Substitutions in a minibinder against a DUF2288 protein

The target is a DUF2288 domain-containing protein from Gammaproteobacteria.

Target sequence: MSVLDDPNLDLESRLNGQTGRIGWHELERYYARGVVRQVAKGLDLIAVGKAIIDNDQTQVEAWINNEQLRVPEDDQALAWHERNAELWALVIAPWVLVQEA

Starting minibinder, 87 residues: SLKEFKEKLKIFFEKLIKELEKLLEKIPKSSEKKRELLKRKIEIYKNYKENIDKFNYAQILLALKNGYIPSPKEQKELIEELRKLNN

Here is the predicted structure of the unmutated complex.
């Protein structure tokens, strides 16, 4: 049973339970499907995930326009592939948010 | 309505897929990099189409801002239309 399905937890706690460190080789299939988004190091990964779930369109658009929430470029993905980079990842199906440590 | 906009987006993604499939048919099989790029774009649009009914406004914005929309004019028009629905 997913932590996201537990009605006794508030949303922020449920998202924290879905955050983990994952190697890039495990994430590449999601990148190929266009659902990986990179979160800038200055942002709280959980807060970004919460904003997407809560449909905070204004905040999400602001982050996108400021390049703080973006599609990783192919050369970044290649660099991650070459070293099997470990990233913080948060799954908000079908989206996968990733952040470098 | 958001439901009506989602149906419009499915039609839009279907059109993009069909255009890319036609282009793929014309590209020589020896051009492996070009073919792979087109196949990837096709798979991305299929994935968005399959999931669009579940998306909220923020998620639709993520799909439209993915960098794979071939026409900046069409992308801008769709994003502007999405913003009007938020009123």
């Amino acid at each position: 049973m997913s932590v996201l399905d537990d009605p006794n937890l508030d949303l922020e706690s449920r998202l924290n339970g879905q955050t983990g460190r994952i190697g890039w080789h495990e994430l590449e299939r999601y990148y190929a499907r266009g659902v990986v988004r990179q979160v800038a190091k200055g942002l709280d990964l959980i807060a970004v995930g919460k904003a997407i779930i809560d449909n905070d369109q204004t905040q999400v658009e602001a982050w996108i326009n400021n390049e703080q929430l973006r599609v990783p470029e192919d050369d970044q993905a290649l660099a991650w592939h070459e070293r099997n980079a470990e990233l913080w990842a948060l799954v908000i199906a079908p989206w996968v948010l990733v952040q470098e440590a | 309505s958001l439901k009506e906009f989602k149906e419009k987006l499915k039609i839009f993604f279907e059109k993009l897929i069909k255009e890319l499939e036609k282009l793929l048919e014309k590209i020589p099989k020896s051009s492996e990099k070009k073919r792979e790029l087109l196949k990837r774009k096709i798979e991305i649009y299929k994935n968005y189409k399959e999931n669009i009914d579940k998306f909220n406004y923020a998620q639709i914005l993520l799909a439209l801002k993915n960098g794979y929309i071939p026409s900046p004019k069409e992308q801008k028009e769709l994003i502007e239309e999405l913003r009007k629905l938020n009123n």

The target's site combines nonpolar side chains, including Ile52, Val60, Ile64, Pro94 and Trp95, with polar ones such as Arg37, Asn55, Gln57 and Glu61. All structures and outcomes here are computed, and experiments might show otherwise.

Each mutant is made from, and compared with, the working design, meaning the best so far. Substituted residues always belong to the binder, and the partners they touch belong to the target.

Problem 1. Loop residue Phe55 rests against the target's Pro94 and Trp95, while Gln59 in helix 3 touches Ile52 and Trp95. What do F55M and Q59M do?

Solution. The pair is computed to be favorable and enters the working design. Both methionines keep their predecessors' partners. Flexible, nonpolar chains may suit this hydrophobic patch, though neither substitution can be credited alone.

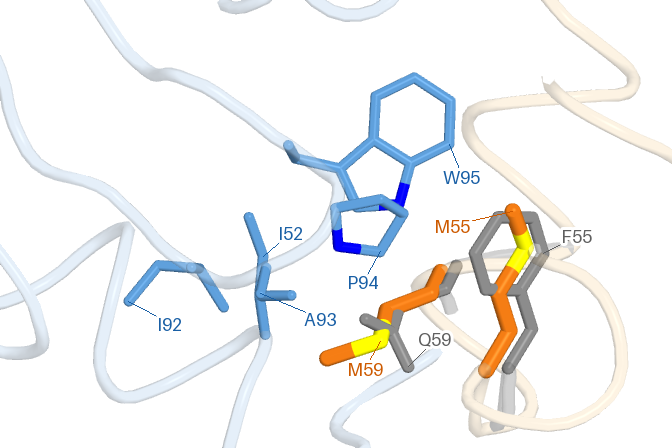
F55M and Q59M, with old side chains gray, new ones orange, and target residues including Ile52, Pro94 and Trp95 blue. Throughout, dashed lines are the polar contacts of just the one model drawn; a bond that most other predictions lack is treated as absent in the text.

Problem 2. Ala63 in helix 3 touches Trp95, and loop residue Tyr68 touches Val71. How do A63F and Y68E fare?

Solution. The prediction is about level, so the working design stays. Phe63 still meets Trp95, while Glu68 only grazes Arg37 and Val71. The effects may be small or may cancel.

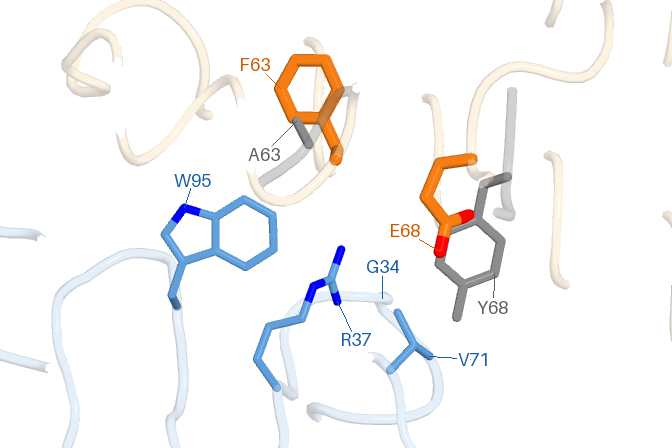
A63F and Y68E beside target Arg37, Val71 and Trp95.

Problem 3. In helix 2, Arg40 lies against Tyr31 and forms a salt bridge with Asp74, and Asn51 touches Pro94. What follows from R40V and N51Y?

Solution. This mutant comes out behind in the prediction. Val40 touches Ala32 instead, and Tyr51 stays on Pro94. The lost salt bridge is a plausible cause, although the tyrosine may contribute.

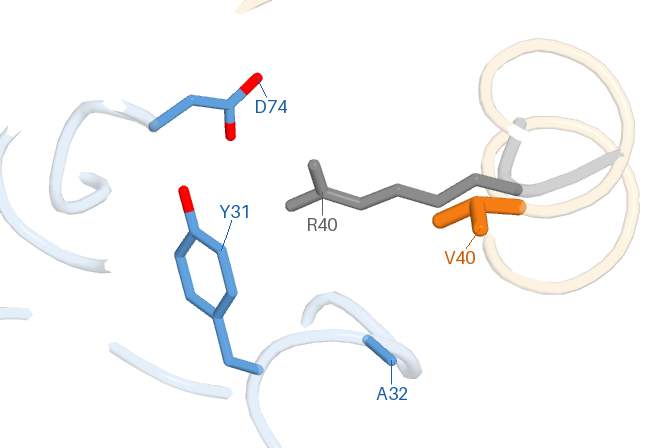
R40V with target Tyr31, Ala32 and Asp74.

Problem 4. Arg83 in helix 4 forms a salt bridge with Glu61. Does R83K matter?

Solution. Little changes in the prediction, and arginine is retained. Lysine makes the same bridge, suggesting that either positive side chain serves.

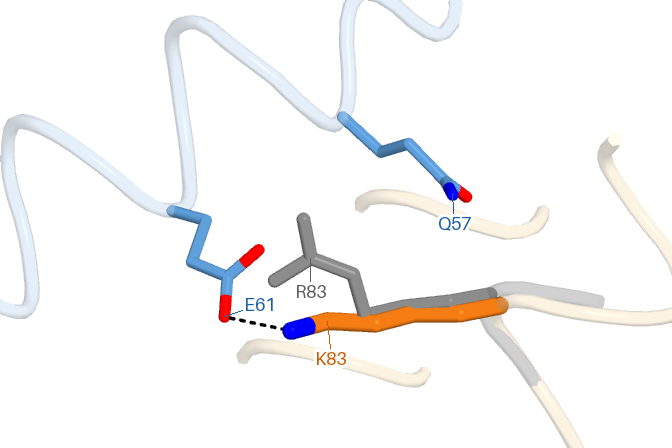
R83K near target Gln57 and Glu61.

Problem 5. Tyr57 and Ala58 begin helix 3, each touching Asn55 and hydrogen-bonding to it through the backbone; Ala58 also meets Val60. What about Y57F with A58S?

Solution. The computed result is roughly a tie, and neither is kept. Ser58 adds a hydrogen bond to Asn55, while Phe57 loses its backbone bond and rests on Gln57, perhaps an even trade.

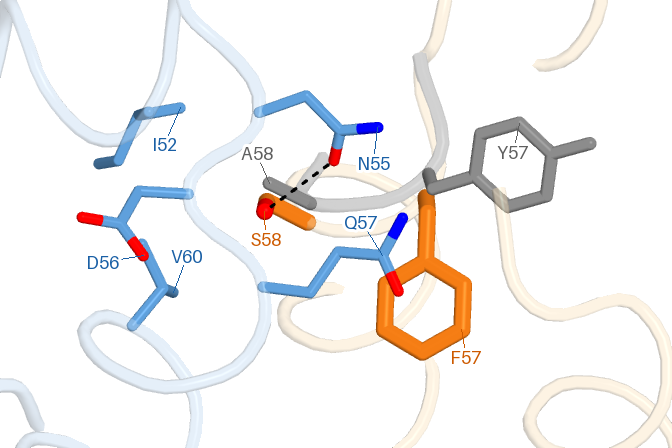
Y57F and A58S with target Asn55, Gln57 and Val60.

Problem 6. Asn51 touches Pro94, and Ala58 sits against Asn55 and Val60. How does the design respond to N51K and A58E?

Solution. The pair is computed to be strongly unfavorable. The binder cannot be placed reliably, so no contacts explain the result. One possibility is that glutamate's charge is poorly accommodated near the target's Val60 and Asp56.

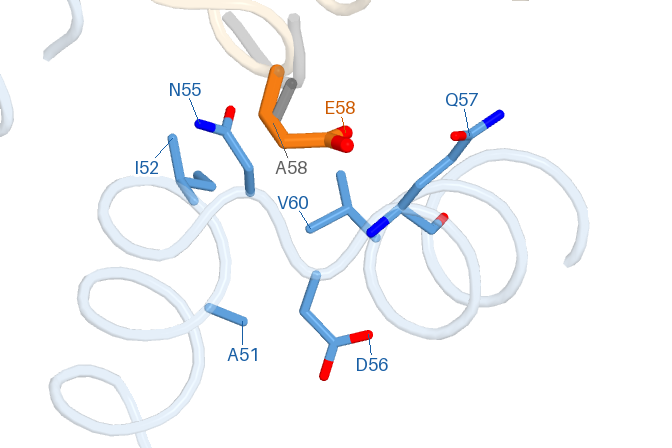
A58E with target Asn55, Asp56 and Val60.

Problem 7. Ala58 meets Asn55 and Val60, and Leu61, a turn along helix 3, touches Val60, Glu61 and Ile64. What do A58M and L61I bring?

Solution. The prediction hardly moves, leaving the working design in place. Met58 additionally reaches Ile52 and Gln57, whereas Ile61 only brushes Ile64. Packing gained at one position may offset packing lost at the other.

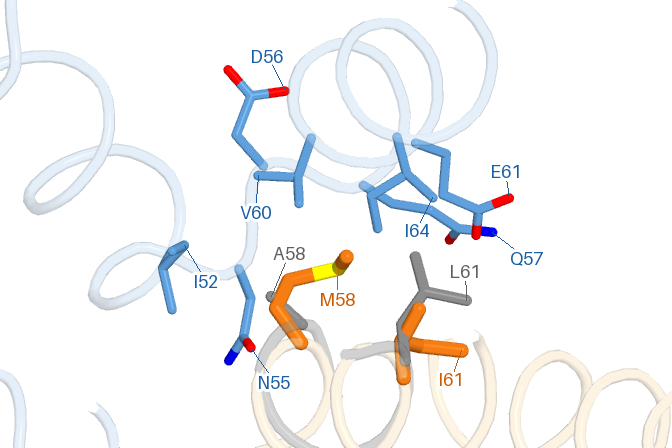
A58M and L61I among target Ile52, Gln57, Val60 and Ile64.

Problem 8. Met55 lies against Pro94 and Trp95, and Leu82 in helix 4 touches Gln57. What is the effect of M55L and L82I?

Solution. The mutant falls far behind in the prediction. Leu55 keeps Pro94 but loses Trp95, and Ile82 has no lasting target contact. Altered branching may keep these side chains from their partners, although both remain hydrophobic.

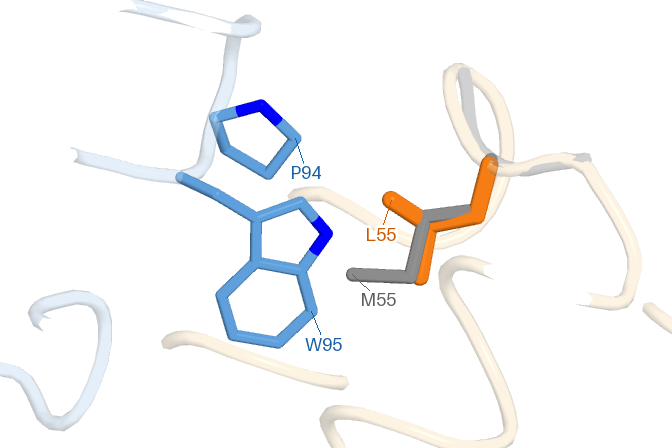
M55L beside target Pro94 and Trp95.

Problem 9. In helix 3, Leu62 contacts Ile64, Leu69 and Trp95, and its backbone hydrogen-bonds to Arg37; Asn66 grazes Arg37 and Val71. How do L62W and N66S compare?

Solution. They are computed to be very unfavorable. Trp62 adds contacts with Ile52 and Leu97 but loses the backbone bond, while Ser66 remains marginal. The binder's Leu61 loses Val60 and Ile64, so the large ring may disturb neighboring packing.

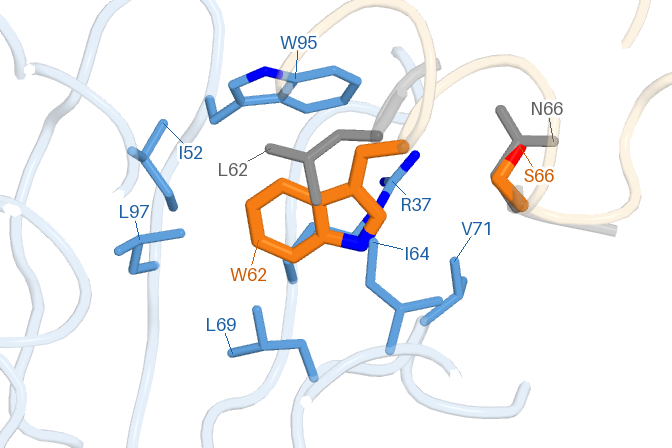
L62W and N66S with target Arg37, Ile64, Leu69, Val71 and Trp95.

Problem 10. Tyr48 in helix 2 lies against Gly34 and Trp95, hydrogen-bonding to the Gly34 backbone and to Arg37. What does Y48L do?

Solution. Leucine comes out behind in the prediction. It makes neither hydrogen bond and scarcely reaches Trp95. This lone substitution suggests that tyrosine's reach and hydroxyl group are useful here.

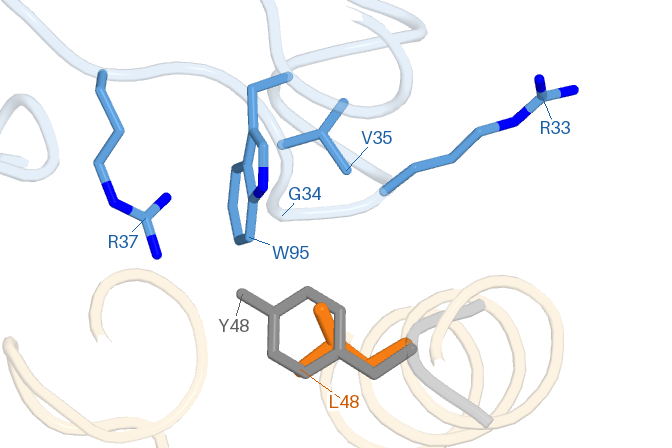
Y48L with target Gly34, Arg37 and Trp95.

Problem 11. Asn47 in helix 2 touches Arg33 and bonds to its backbone, while Tyr48 engages Gly34, Arg37 and Trp95. What happens with N47E and Y48M?

Solution. The combination is computed to be unfavorable. Glu47 touches Arg33 and Val35, and Met48 touches Trp95, but both positions lose their hydrogen bonds. Packing alone apparently does not replace them.

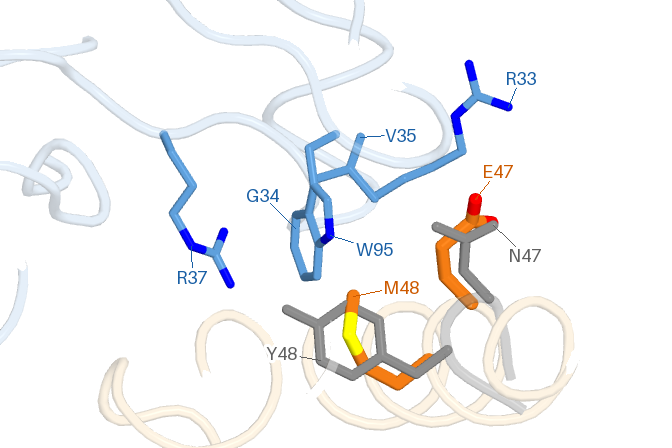
N47E and Y48M near target Arg33, Gly34, Val35 and Trp95.

Problem 12. Tyr57 touches Asn55 and makes a backbone hydrogen bond to it, and Ala63 touches Trp95. Where do Y57T and A63I leave the design?

Solution. It comes out ahead in the prediction, and both substitutions are carried forward. Thr57 keeps the backbone bond and adds hydrogen bonds to Asn55 and Gln57, while Ile63 lies against Trp95. Elsewhere in the binder, Asn66 gains a bond to Arg37, and Tyr48 loses its Arg37 bond and Trp95 contact. A short hydroxyl side chain may suit the polar patch, and isoleucine may cover the tryptophan better, but their contributions cannot be separated.

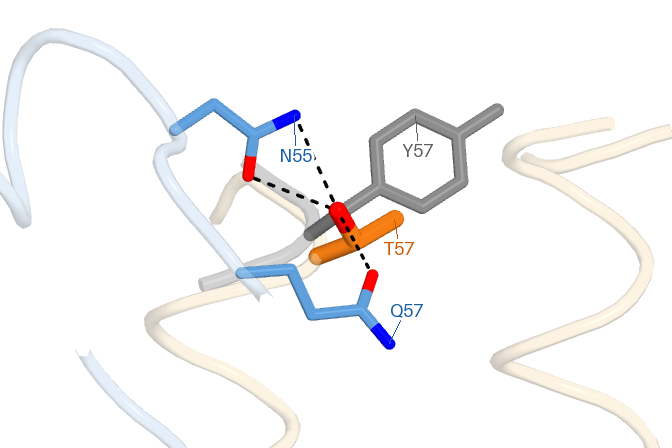
Y57T with target Asn55 and Gln57.

Problem 13. Tyr48 now touches Gly34 and bonds to its backbone, and Ala58 still meets Asn55 and Val60. What results from Y48F and A58Y?

Solution. The prediction puts this mutant far behind. No dependable bound arrangement emerges, leaving the cause uncertain. Removing the hydroxyl at 48 or adding a rigid ring at 58 could be responsible.

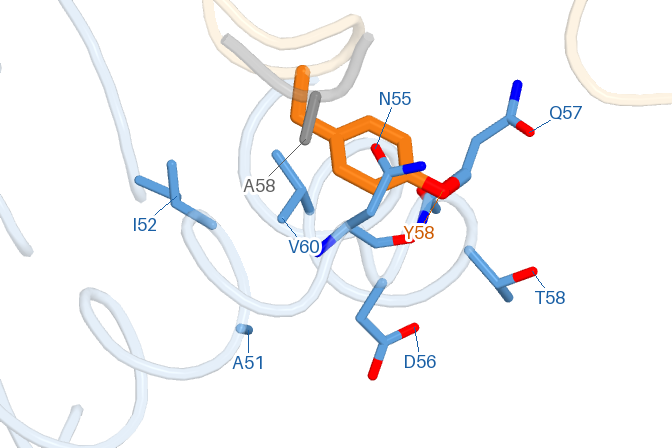
A58Y among target Ile52, Asn55, Asp56 and Val60.

Problem 14. Ala58 contacts Asn55 and Val60, and Asn86 in helix 4 hydrogen-bonds to Gln57. What if A58Y is paired with N86K?

Solution. This pairing is also computed to be strongly unfavorable. Tyr58 adds contacts with Asp56 and Gln57, including a bond to the Gln57 backbone. However, the binder's Thr57 loses its bond to Gln57, and Lys86 finds no stable partner. Disruption of these polar contacts is a likely cost, and tyrosine at 58 is again a suspect.

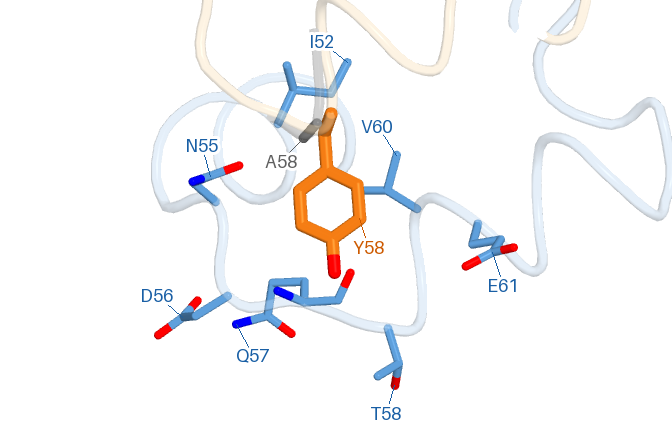
A58Y beside target Asn55, Asp56, Gln57 and Val60.

Problem 15. Asn66 now touches Arg37 and Val71 and hydrogen-bonds to Arg37. What does N66Q change?

Solution. Glutamine is computed to be favorable and joins the working design. It keeps those contacts, reaches Ile64 and bonds to the Leu69 backbone. Its extra methylene probably brings the amide within reach of the new partner.

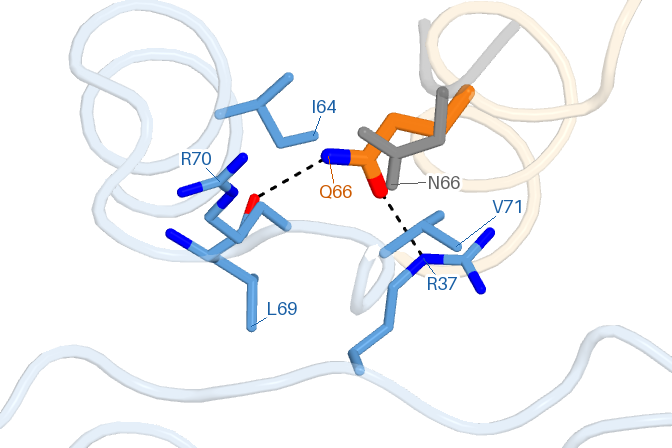
N66Q with target Arg37, Ile64, Leu69 and Val71.

Problem 16. Asn47 touches Arg33 and bonds to its backbone, and Leu62 sits among Ile64, Leu69 and Trp95. How do N47W and L62M fare?

Solution. They come out behind in the prediction and are not kept. Trp47 touches Arg33 and Val35 without the hydrogen bond. Met62 keeps Trp95 but trades Ile64 and Leu69 for Arg37, Ile52 and Val60. Either the missing bond or the shifted packing could explain the decline.

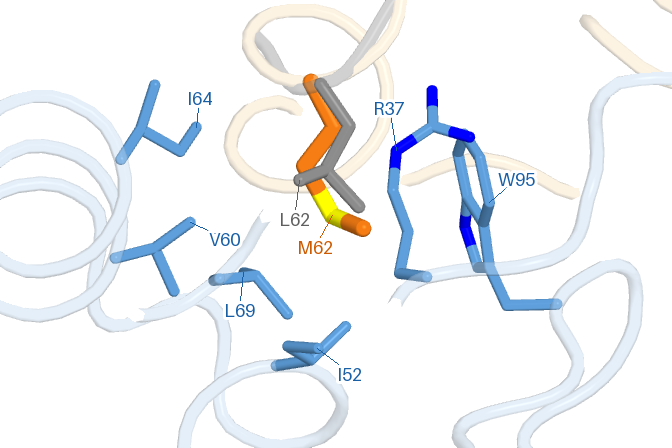
L62M among target Ile52, Val60, Ile64, Leu69 and Trp95.

The best design overall is the mutant from Problem 15, carrying F55M, Y57T, Q59M, A63I and N66Q. It comes out far ahead of the start in the prediction, with a confidently modelled interface.

Final sequence: SLKEFKEKLKIFFEKLIKELEKLLEKIPKSSEKKRELLKRKIEIYKNYKENIDKMNTAMILLILKQGYIPSPKEQKELIEELRKLNN

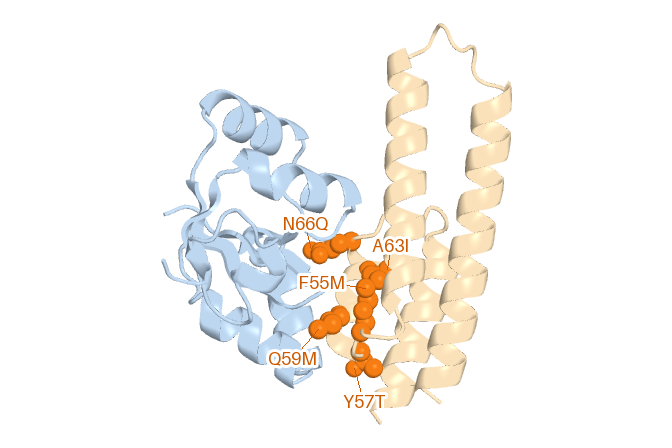
The final complex, with the target pale blue, the binder pale orange and side chains that differ from the start as orange spheres.

The predictions favor a nonpolar binder surface around the target's Trp95, supplied by Met55, Met59, Leu62 and Ile63, with Leu61 against the target's Ile64. Around it, they favor polar side chains of suitable length: Thr57 for the target's Asn55 and Gln57, and Gln66 for its Arg37 and Leu69 backbone. On the binder's helix 2, Asn47 and Tyr48 bond to the target backbone and Arg40 pairs with Asp74. On helix 4, Asn86 bonds to Gln57, and either arginine or lysine at 83 pairs with Glu61.

The predictions argue against glutamate or tyrosine at binder position 58, where alanine suffices and serine and methionine appear tolerated. They also discourage leucine at 55, tryptophan or methionine at 62, and giving up the polar contacts at 40, 47, 48 and 86. Most of these preferences rest on paired substitutions; the clearest are glutamine over asparagine at 66 and tyrosine over leucine at 48.